Side-chain swaps in a nanobody against a Listeria NUDIX hydrolase

A tryptophan on a strand of the target, a NUDIX hydrolase from Listeria, marks a site that mixes leucines with charged side chains. Every structure and binding effect described here is predicted by computation rather than measured.

Target sequence: MKRSIHVQAFVYNEKKDEILIVRNRNLAWAFPGGHVEANQTMEEALASIVKEQTNIDIEIESILHCKERRATWEHVCTFVFRAKPVGEMIATSSDDNIFRVKWIPIPLADDLLPIDQLSLNELVRSEGVLYENYT

Starting nanobody: QLQLVETGGGLVKPGGSLRLSCVVSGFTVSSSWMAWVRQAPGKELEWVSDIIPAISSIYYADSVKGRFTISTDNAKNTLYLQMSSLKPEDTAVYYCARVRTDDGEPVAYWGQGTQVTVSS

Here is the predicted structure of the unmutated complex.
Amino acid sequence: MKRSIHVQAFVYNEKKDEILIVRNRNLAWAFPGGHVEANQTMEEALASIVKEQTNIDIEIESILHCKERRATWEHVCTFVFRAKPVGEMIATSSDDNIFRVKWIPIPLADDLLPIDQLSLNELVRSEGVLYENYT
Amino acid sequence: QLQLVETGGGLVKPGGSLRLSCVVSGFTVSSSWMAWVRQAPGKELEWVSDIIPAISSIYYADSVKGRFTISTDNAKNTLYLQMSSLKPEDTAVYYCARVRTDDGEPVAYWGQGTQVTVSS
């Protein structure tokens, strides 16, 4: 049994009503995200991963959603964070596992990336819960 | 009810051309993630090309890049695949598909397919 923490970023550009998504090696579109290494906090991992996958700097705001999957070979906890982009908005990737990075309007993204129980409009409106890092 | 109807397949000699069409009803091509996938006899499904018209996103598999062109006619709600410089290894059933992401994987709803045979 392998236990891991994963993080994903809901990076919302309020001015354009767009979110940042990536196209992974398996050709699927998804939120930027990945595995948290043992030597990182979730905040450190998310900022680094989003920077590598999209070249976008972010300010993390809150935790919107937590998902847990326990299967035969793995136990994964995934935290989805609300974040806002800061600085330059030109999205490119320096991660070899990412084929494409795009800002996508919420209506299109909601159709492409159905989220379990919540729509993307619900995530836009949600304040989430406070994330605190005690290092 | 979602329907995708592929046409335009047939028998063609190596080096030839074909244009596949997919007429769609039940949803709008211009706001969707659409794909062409193919399956050769005894082989696994292969992702050929896809398009998201609303964001001008197009993808081609390396095996077809430069030879195939994906496009849409949004007024006719139709997806196309223009195939040129066809090779025997392009022989397959070609499917038009609407794609979504489910649990981190691409999943597709597809039509009945159209047979393309490239043979001397």
């Amino acid at each position: 049994m392998k236990r891991s923490i994963h993080v994903q970023a809901f990076v919302y550009n309020e001015k354009k009503d767009e979110i940042l998504i990536v196209r992974n090696r398996n050709l699927a579109w998804a939120f930027p995200g990945g595995h948290v290494e043992a030597n990182q906090t979730m905040e450190e991992a998310l900022a680094s991963i989003v920077k590598e996958q999209t070249n976008i700097d972010i300010e993390i705001e809150s935790i919107l959603h937590c998902k847990e999957r326990r299967a035969t070979w793995e136990h994964v906890c995934t935290f989805v964070f609300r974040a806002k982009p800061v600085g330059e908005m030109i999205a490119t990737s320096s991660d070899d596992n990412i084929f494409r990075v795009k800002w996508i309007p919420i209506p299109l993204a909601d159709d492409l990336l159905p989220i379990d129980q919540l729509s993307l409009n619900e995530l836009v409106r949600s304040e989430g819960v406070l994330y605190e890092n005690y290092t | 009810q979602l329907q995708l109807v592929e046409t335009g397949g047939g028998l063609v000699k190596p080096g030839g051309s074909l244009r596949l069409s997919c007429v769609v009803s039940g949803f709008t091509v211009s706001s969707s993630w659409m794909a062409w996938v193919r399956q050769a006899p005894g082989k696994e499904l292969e992702w050929v090309s896809d398009i998201i018209p609303a964001i001008s996103s197009i993808y081609y598999a390396d095996s077809v890049k430069g030879r195939f062109t994906i496009s849409t006619d949004n007024a006719k709600n139709t997806l196309y695949l223009q195939m040129s410089s066809l090779k025997p290894e392009d022989t397959a059933v070609y499917y038009c598909a609407r794609v979504r992401t489910d649990d981190g994987e691409p999943v597709a709803y597809w039509g009945q397919g159209t047979q393309v045979t490239v043979s001397s």

Numbering runs sequentially along each chain, with no antibody scheme. That tryptophan is target Trp29. At the start, binder Trp33 and Ile52 rest against it, and binder Thr101 hydrogen-bonds to its backbone. Each mutant is made from, and compared with, the best design so far.

Q: Does the mutant with S57G and G104R improve predicted binding?

A: No, it is a large regression. Binder Ser57 in CDR2 originally grazes target Trp29 and Arg100, while the backbone of binder Gly104 in CDR3 hydrogen-bonds to target Asn26. The mutant cannot be placed reliably on the target, so neither swap can be singled out.

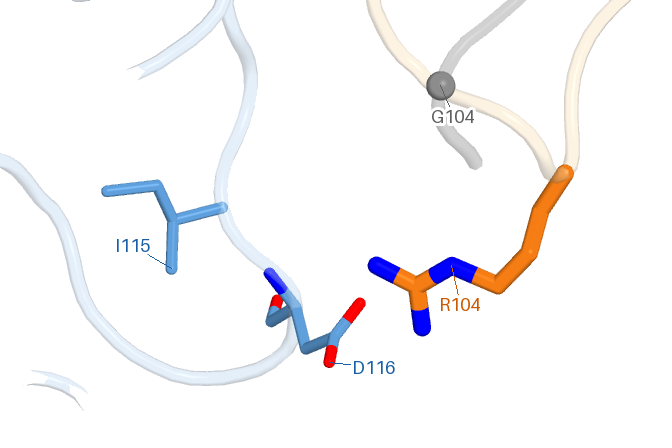
G104R is overlaid on the earlier pose near target Ile115 and Asp116, with the old side chain gray, the new one orange and target residues blue. Here and below, any dashes link polar atoms that lie close in one sampled model; the description keeps to bonds found in a majority of the models.

Q: Could D102Y cost the binder some of its grip?

A: Yes, the predicted grip loosens greatly. Binder Asp102 in CDR3 has no lasting target contact, and the mutant's position is uncertain, so contacts do not explain the loss.

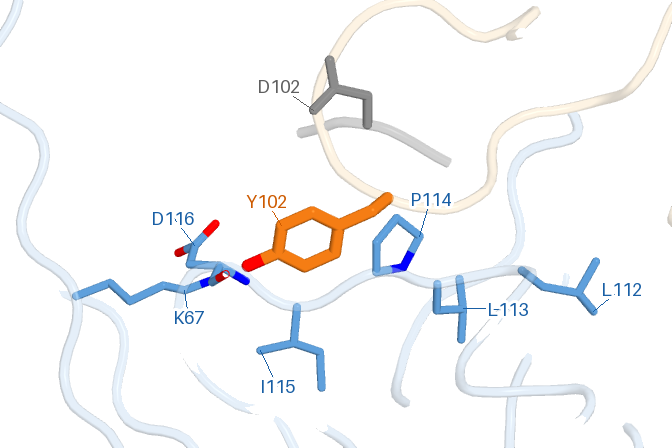
D102Y is overlaid on the earlier pose near target Lys67 and Leu112 through Asp116.

Q: Do S57D and D102Y together impair binding?

A: No, predicted binding improves, and both swaps are kept. Where serine only brushes the target, binder Asp57 forms a salt bridge with target Arg100 and lies against Lys102, bringing an acid to a basic patch. Binder Tyr102 just reaches target Pro114 and Ile115. Since D102Y alone fares badly, S57D accounts for the rescue, though whether the tyrosine now helps is unknown.

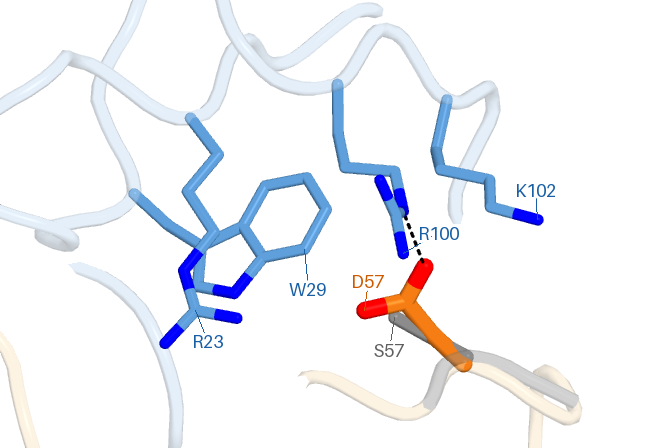
S57D is shown with target Arg23, Trp29, Arg100 and Lys102.

Q: Does the I55P mutant represent an improvement?

A: No, predicted binding is far worse. Binder Ile55 in CDR2 nestles against target Ile104 and Leu108, whereas the mutant has no dependable placement. Proline may distort the loop as well as shrink this hydrophobic contact.

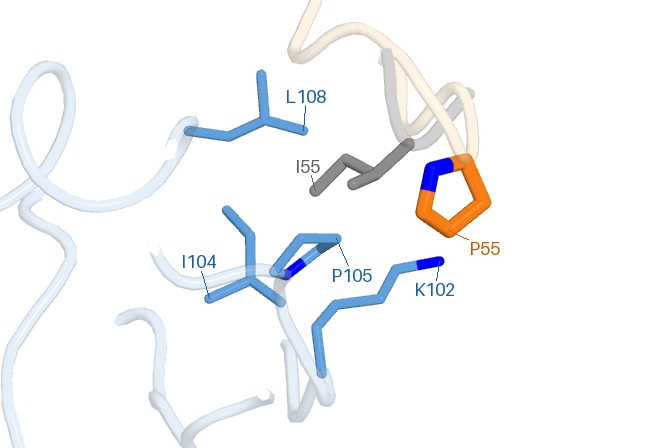
I55P is overlaid on the earlier pose near target Lys102, Ile104, Pro105 and Leu108.

Q: Could D50K with D103E weaken the binder's hold?

A: Yes, the modelled hold is much weaker, with no trustworthy bound arrangement. Beforehand, binder Asp50 in CDR2 makes a salt bridge with target Arg23, and binder Asp103 in CDR3 skims target Arg69. Lysine facing arginine plausibly causes repulsion, but the swaps are not tested separately.

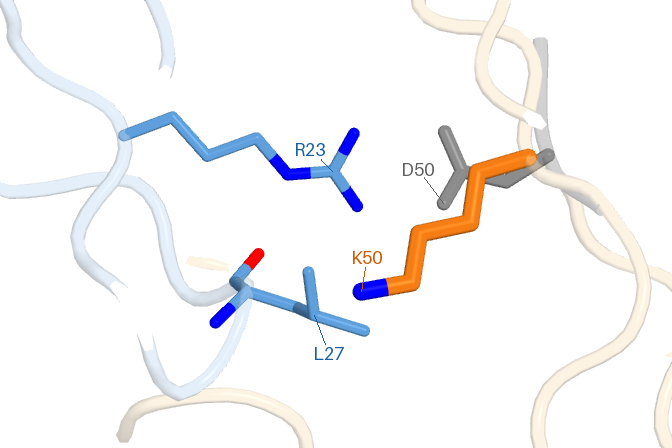
D50K is overlaid on the earlier pose beside target Arg23 and Leu27.

Q: Does R100S impair binding to the target?

A: Yes, predicted binding is impaired. Binder Arg100 in CDR3 hydrogen-bonds to the backbone of target Asp110 and leans on Ile115; the shorter serine keeps only the Ile115 contact. Binder Trp33 also loses target Leu112, and binder Pro106 loses target Ala28, so the cost may extend beyond one bond.

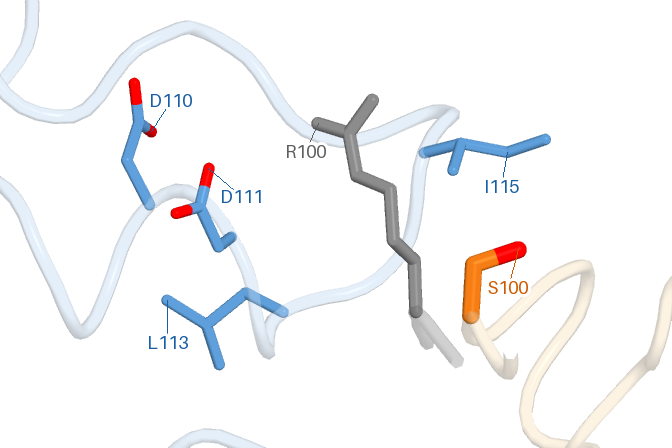
R100S is shown with target Asp110, Asp111, Leu113 and Ile115.

Q: Is the mutant with R98T and R100W an improvement?

A: No, predicted binding is about the same, and the swaps are not kept. In CDR3, binder Thr98 gives up arginine's salt bridge to target Asp111, while binder Trp100 loses the bond to target Asp110 and only grazes Ile115. New packing elsewhere, including binder Ile55 against target Trp29, may compensate. Neither arginine appears indispensable.

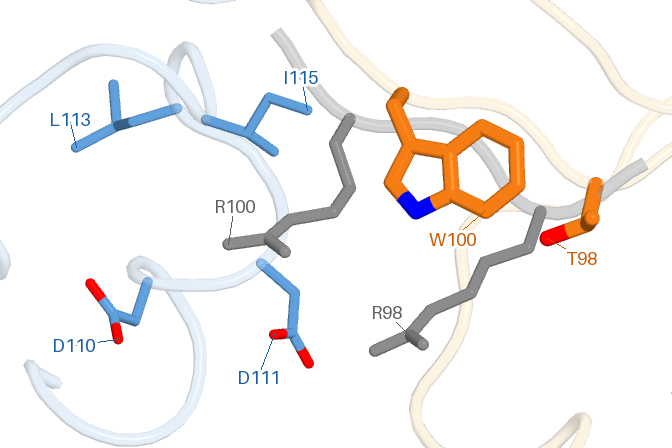
R100W and R98T are shown with target Asp110, Asp111, Leu113 and Ile115.

Q: Could P106L cost the binder some grip?

A: No, the predicted grip tightens, and the swap is kept. In CDR3, binder Pro106 touches target Ala28, while leucine reaches both Leu27 and Ala28. The longer nonpolar side chain probably covers this patch better, although the backbone of binder Gly104 loses its hydrogen bond to target Asn26.

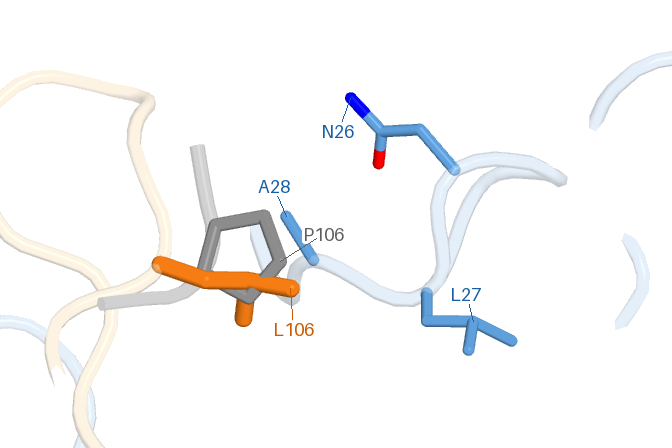
P106L is shown with target Asn26, Leu27 and Ala28.

Q: Does V107E impair binding?

A: No, it improves computed binding and is carried forward. Neither valine nor glutamate at this CDR3 position makes a steady target contact, so the effect seems indirect. Binder Asp103 gains a backbone hydrogen bond with target Pro114 and packing against Asp116, while binder Arg98 and Arg100 lose their bonds to target Asp111. This exchange does not clearly explain the gain.

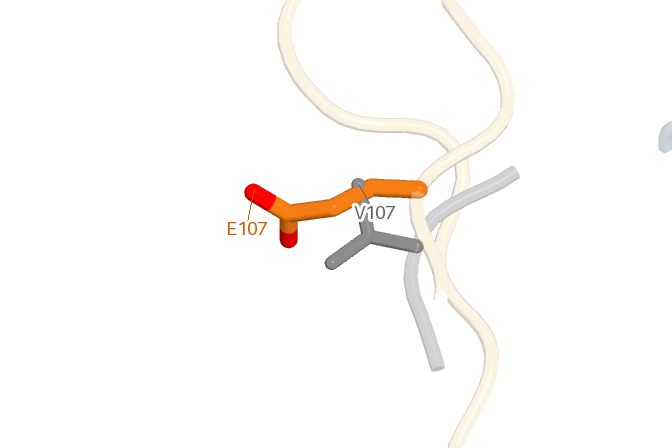
V107E is shown with no target residue close enough to draw.

Q: Does combining I55V and L106R improve binding?

A: No, the prediction is a large regression. Binder Val55 keeps isoleucine's contact with target Ile104 but trades Lys102 for Pro105 and Leu108. Binder Arg106 leaves target Ala28, touching Leu27 and hydrogen-bonding to the Asn26 backbone instead. A charge may suit this nonpolar spot poorly, but either swap could be responsible.

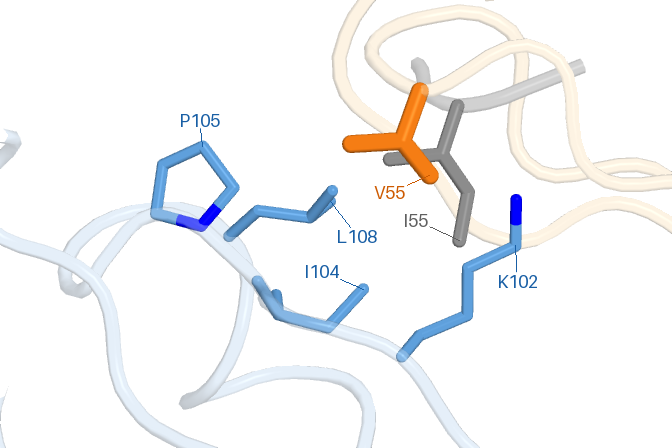
I55V is shown with target Lys102, Ile104, Pro105 and Leu108.

Q: Could T101S with A108F loosen the binder's grip?

A: No, the expected grip stays about as before, and neither CDR3 swap is kept. Like threonine, binder Ser101 hydrogen-bonds to the backbone of target Trp29, pairs backbones with Leu112 and touches Leu113. The shared hydroxyl probably explains the tolerance. Binder position 108 has no steady target contact as either alanine or phenylalanine.

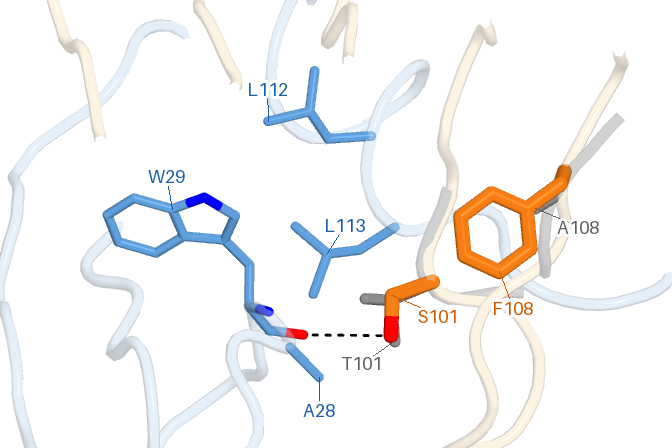
T101S and A108F are shown with target Ala28, Trp29, Leu112 and Leu113.

Q: Does D57I impair binding to the target?

A: Yes, modelled binding suffers. In the best design so far, binder Asp57 forms salt bridges with both target Arg100 and Lys102. Isoleucine still rests against both but cannot pair with their charges, suggesting that the acid matters beyond filling space.

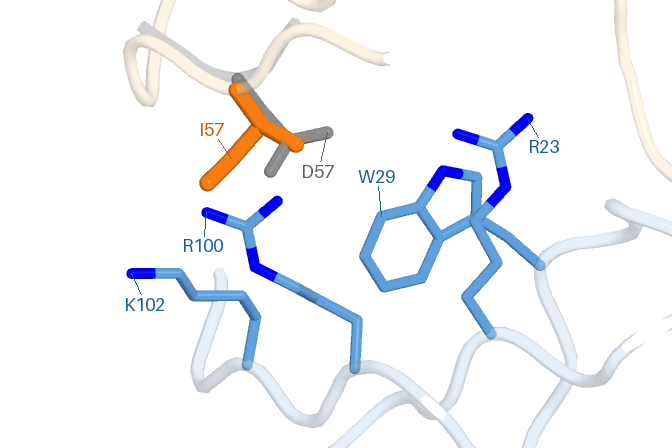
D57I is shown with target Arg23, Trp29, Arg100 and Lys102.

Q: Does the T101F mutant represent an improvement?

A: No, predicted binding falls sharply. Binder Phe101 loses threonine's hydrogen bonds to target Trp29 and Leu112. It pairs backbones with target Asp111 instead and lies against Leu112, Leu113 and Pro114. The bulky ring seems to shift the fit, and its extra packing does not make up the loss.

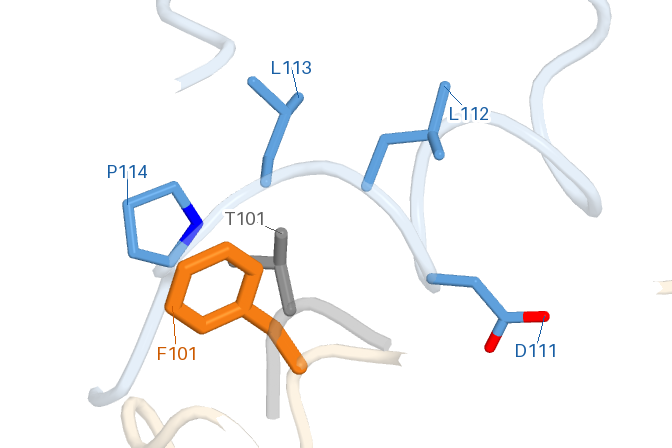
T101F is shown near target Asp111 through Pro114, with the old binder overlaid on the new pose.

Q: Could T101M cost the binder some of its hold?

A: Yes, the computed hold weakens greatly. Binder Met101 touches target Ala28, Leu113 and Pro114 but makes neither of threonine's hydrogen bonds. Alongside the serine and phenylalanine mutants, this suggests that the position needs a small side chain with a hydroxyl.

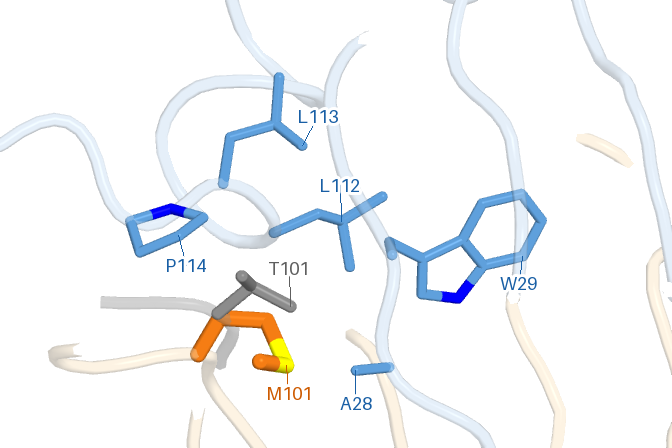
T101M is shown with target Ala28, Trp29 and Leu112 through Pro114.

Q: Do W33F and L106P together impair binding?

A: Yes, predicted binding is worse. Binder Trp33 in CDR1 rests on target Ala28 and Trp29; phenylalanine keeps Trp29 but exchanges Ala28 for Arg23, Leu27 and Leu112. Restoring binder Pro106 moves that position's contact from target Ala28 to Leu27. Undoing the helpful leucine may account for the drop, leaving the effect of Phe33 unresolved.

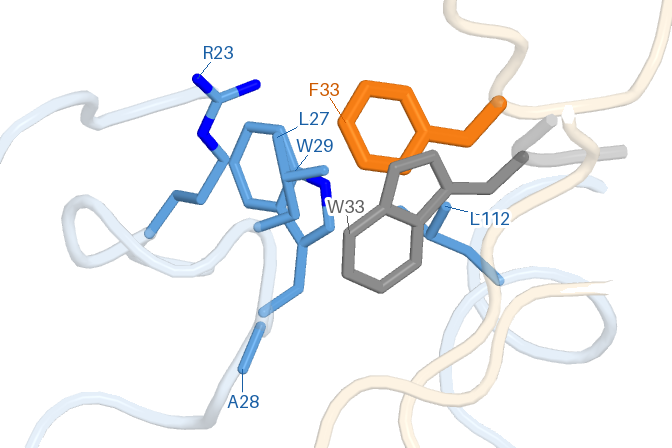
W33F is shown with target Arg23, Leu27, Ala28, Trp29 and Leu112.

The best design overall carries S57D, D102Y, P106L and V107E. It is predicted to bind far better than the start, with a confidently modelled interface.

Final sequence: QLQLVETGGGLVKPGGSLRLSCVVSGFTVSSSWMAWVRQAPGKELEWVSDIIPAISDIYYADSVKGRFTISTDNAKNTLYLQMSSLKPEDTAVYYCARVRTYDGELEAYWGQGTQVTVSS

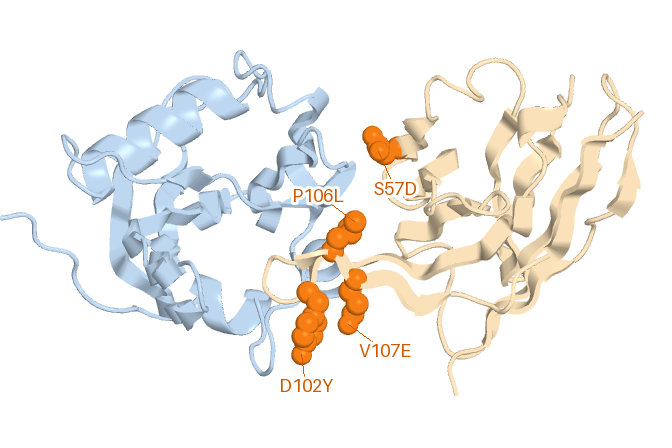
The whole final complex shows the target in pale blue, the binder in pale orange and the side chains that differ from the start as orange spheres.

Against this target, the predictions favor a small hydroxyl side chain at binder position 101 to bond with the backbone of target Trp29, an acid at binder 57 facing target Arg100 and Lys102, and leucine at binder 106 against target Ala28. They also favor glutamate at binder 107, for unclear reasons, while binder Tyr102 fares best alongside Asp57. Around these, the modelled interface retains hydrophobic packing from binder Trp33 and Ile52 on target Trp29, binder Trp47 and Tyr59 on target Leu27, and binder Ile55 on target Ile104, plus the salt bridge from binder Asp50 to target Arg23.

On the binder, the predictions disfavor bulky nonpolar residues at 101, proline at 55 and loss of the charge at 57. Positive charges at 50 and 106 also look risky, though that evidence comes only from paired swaps.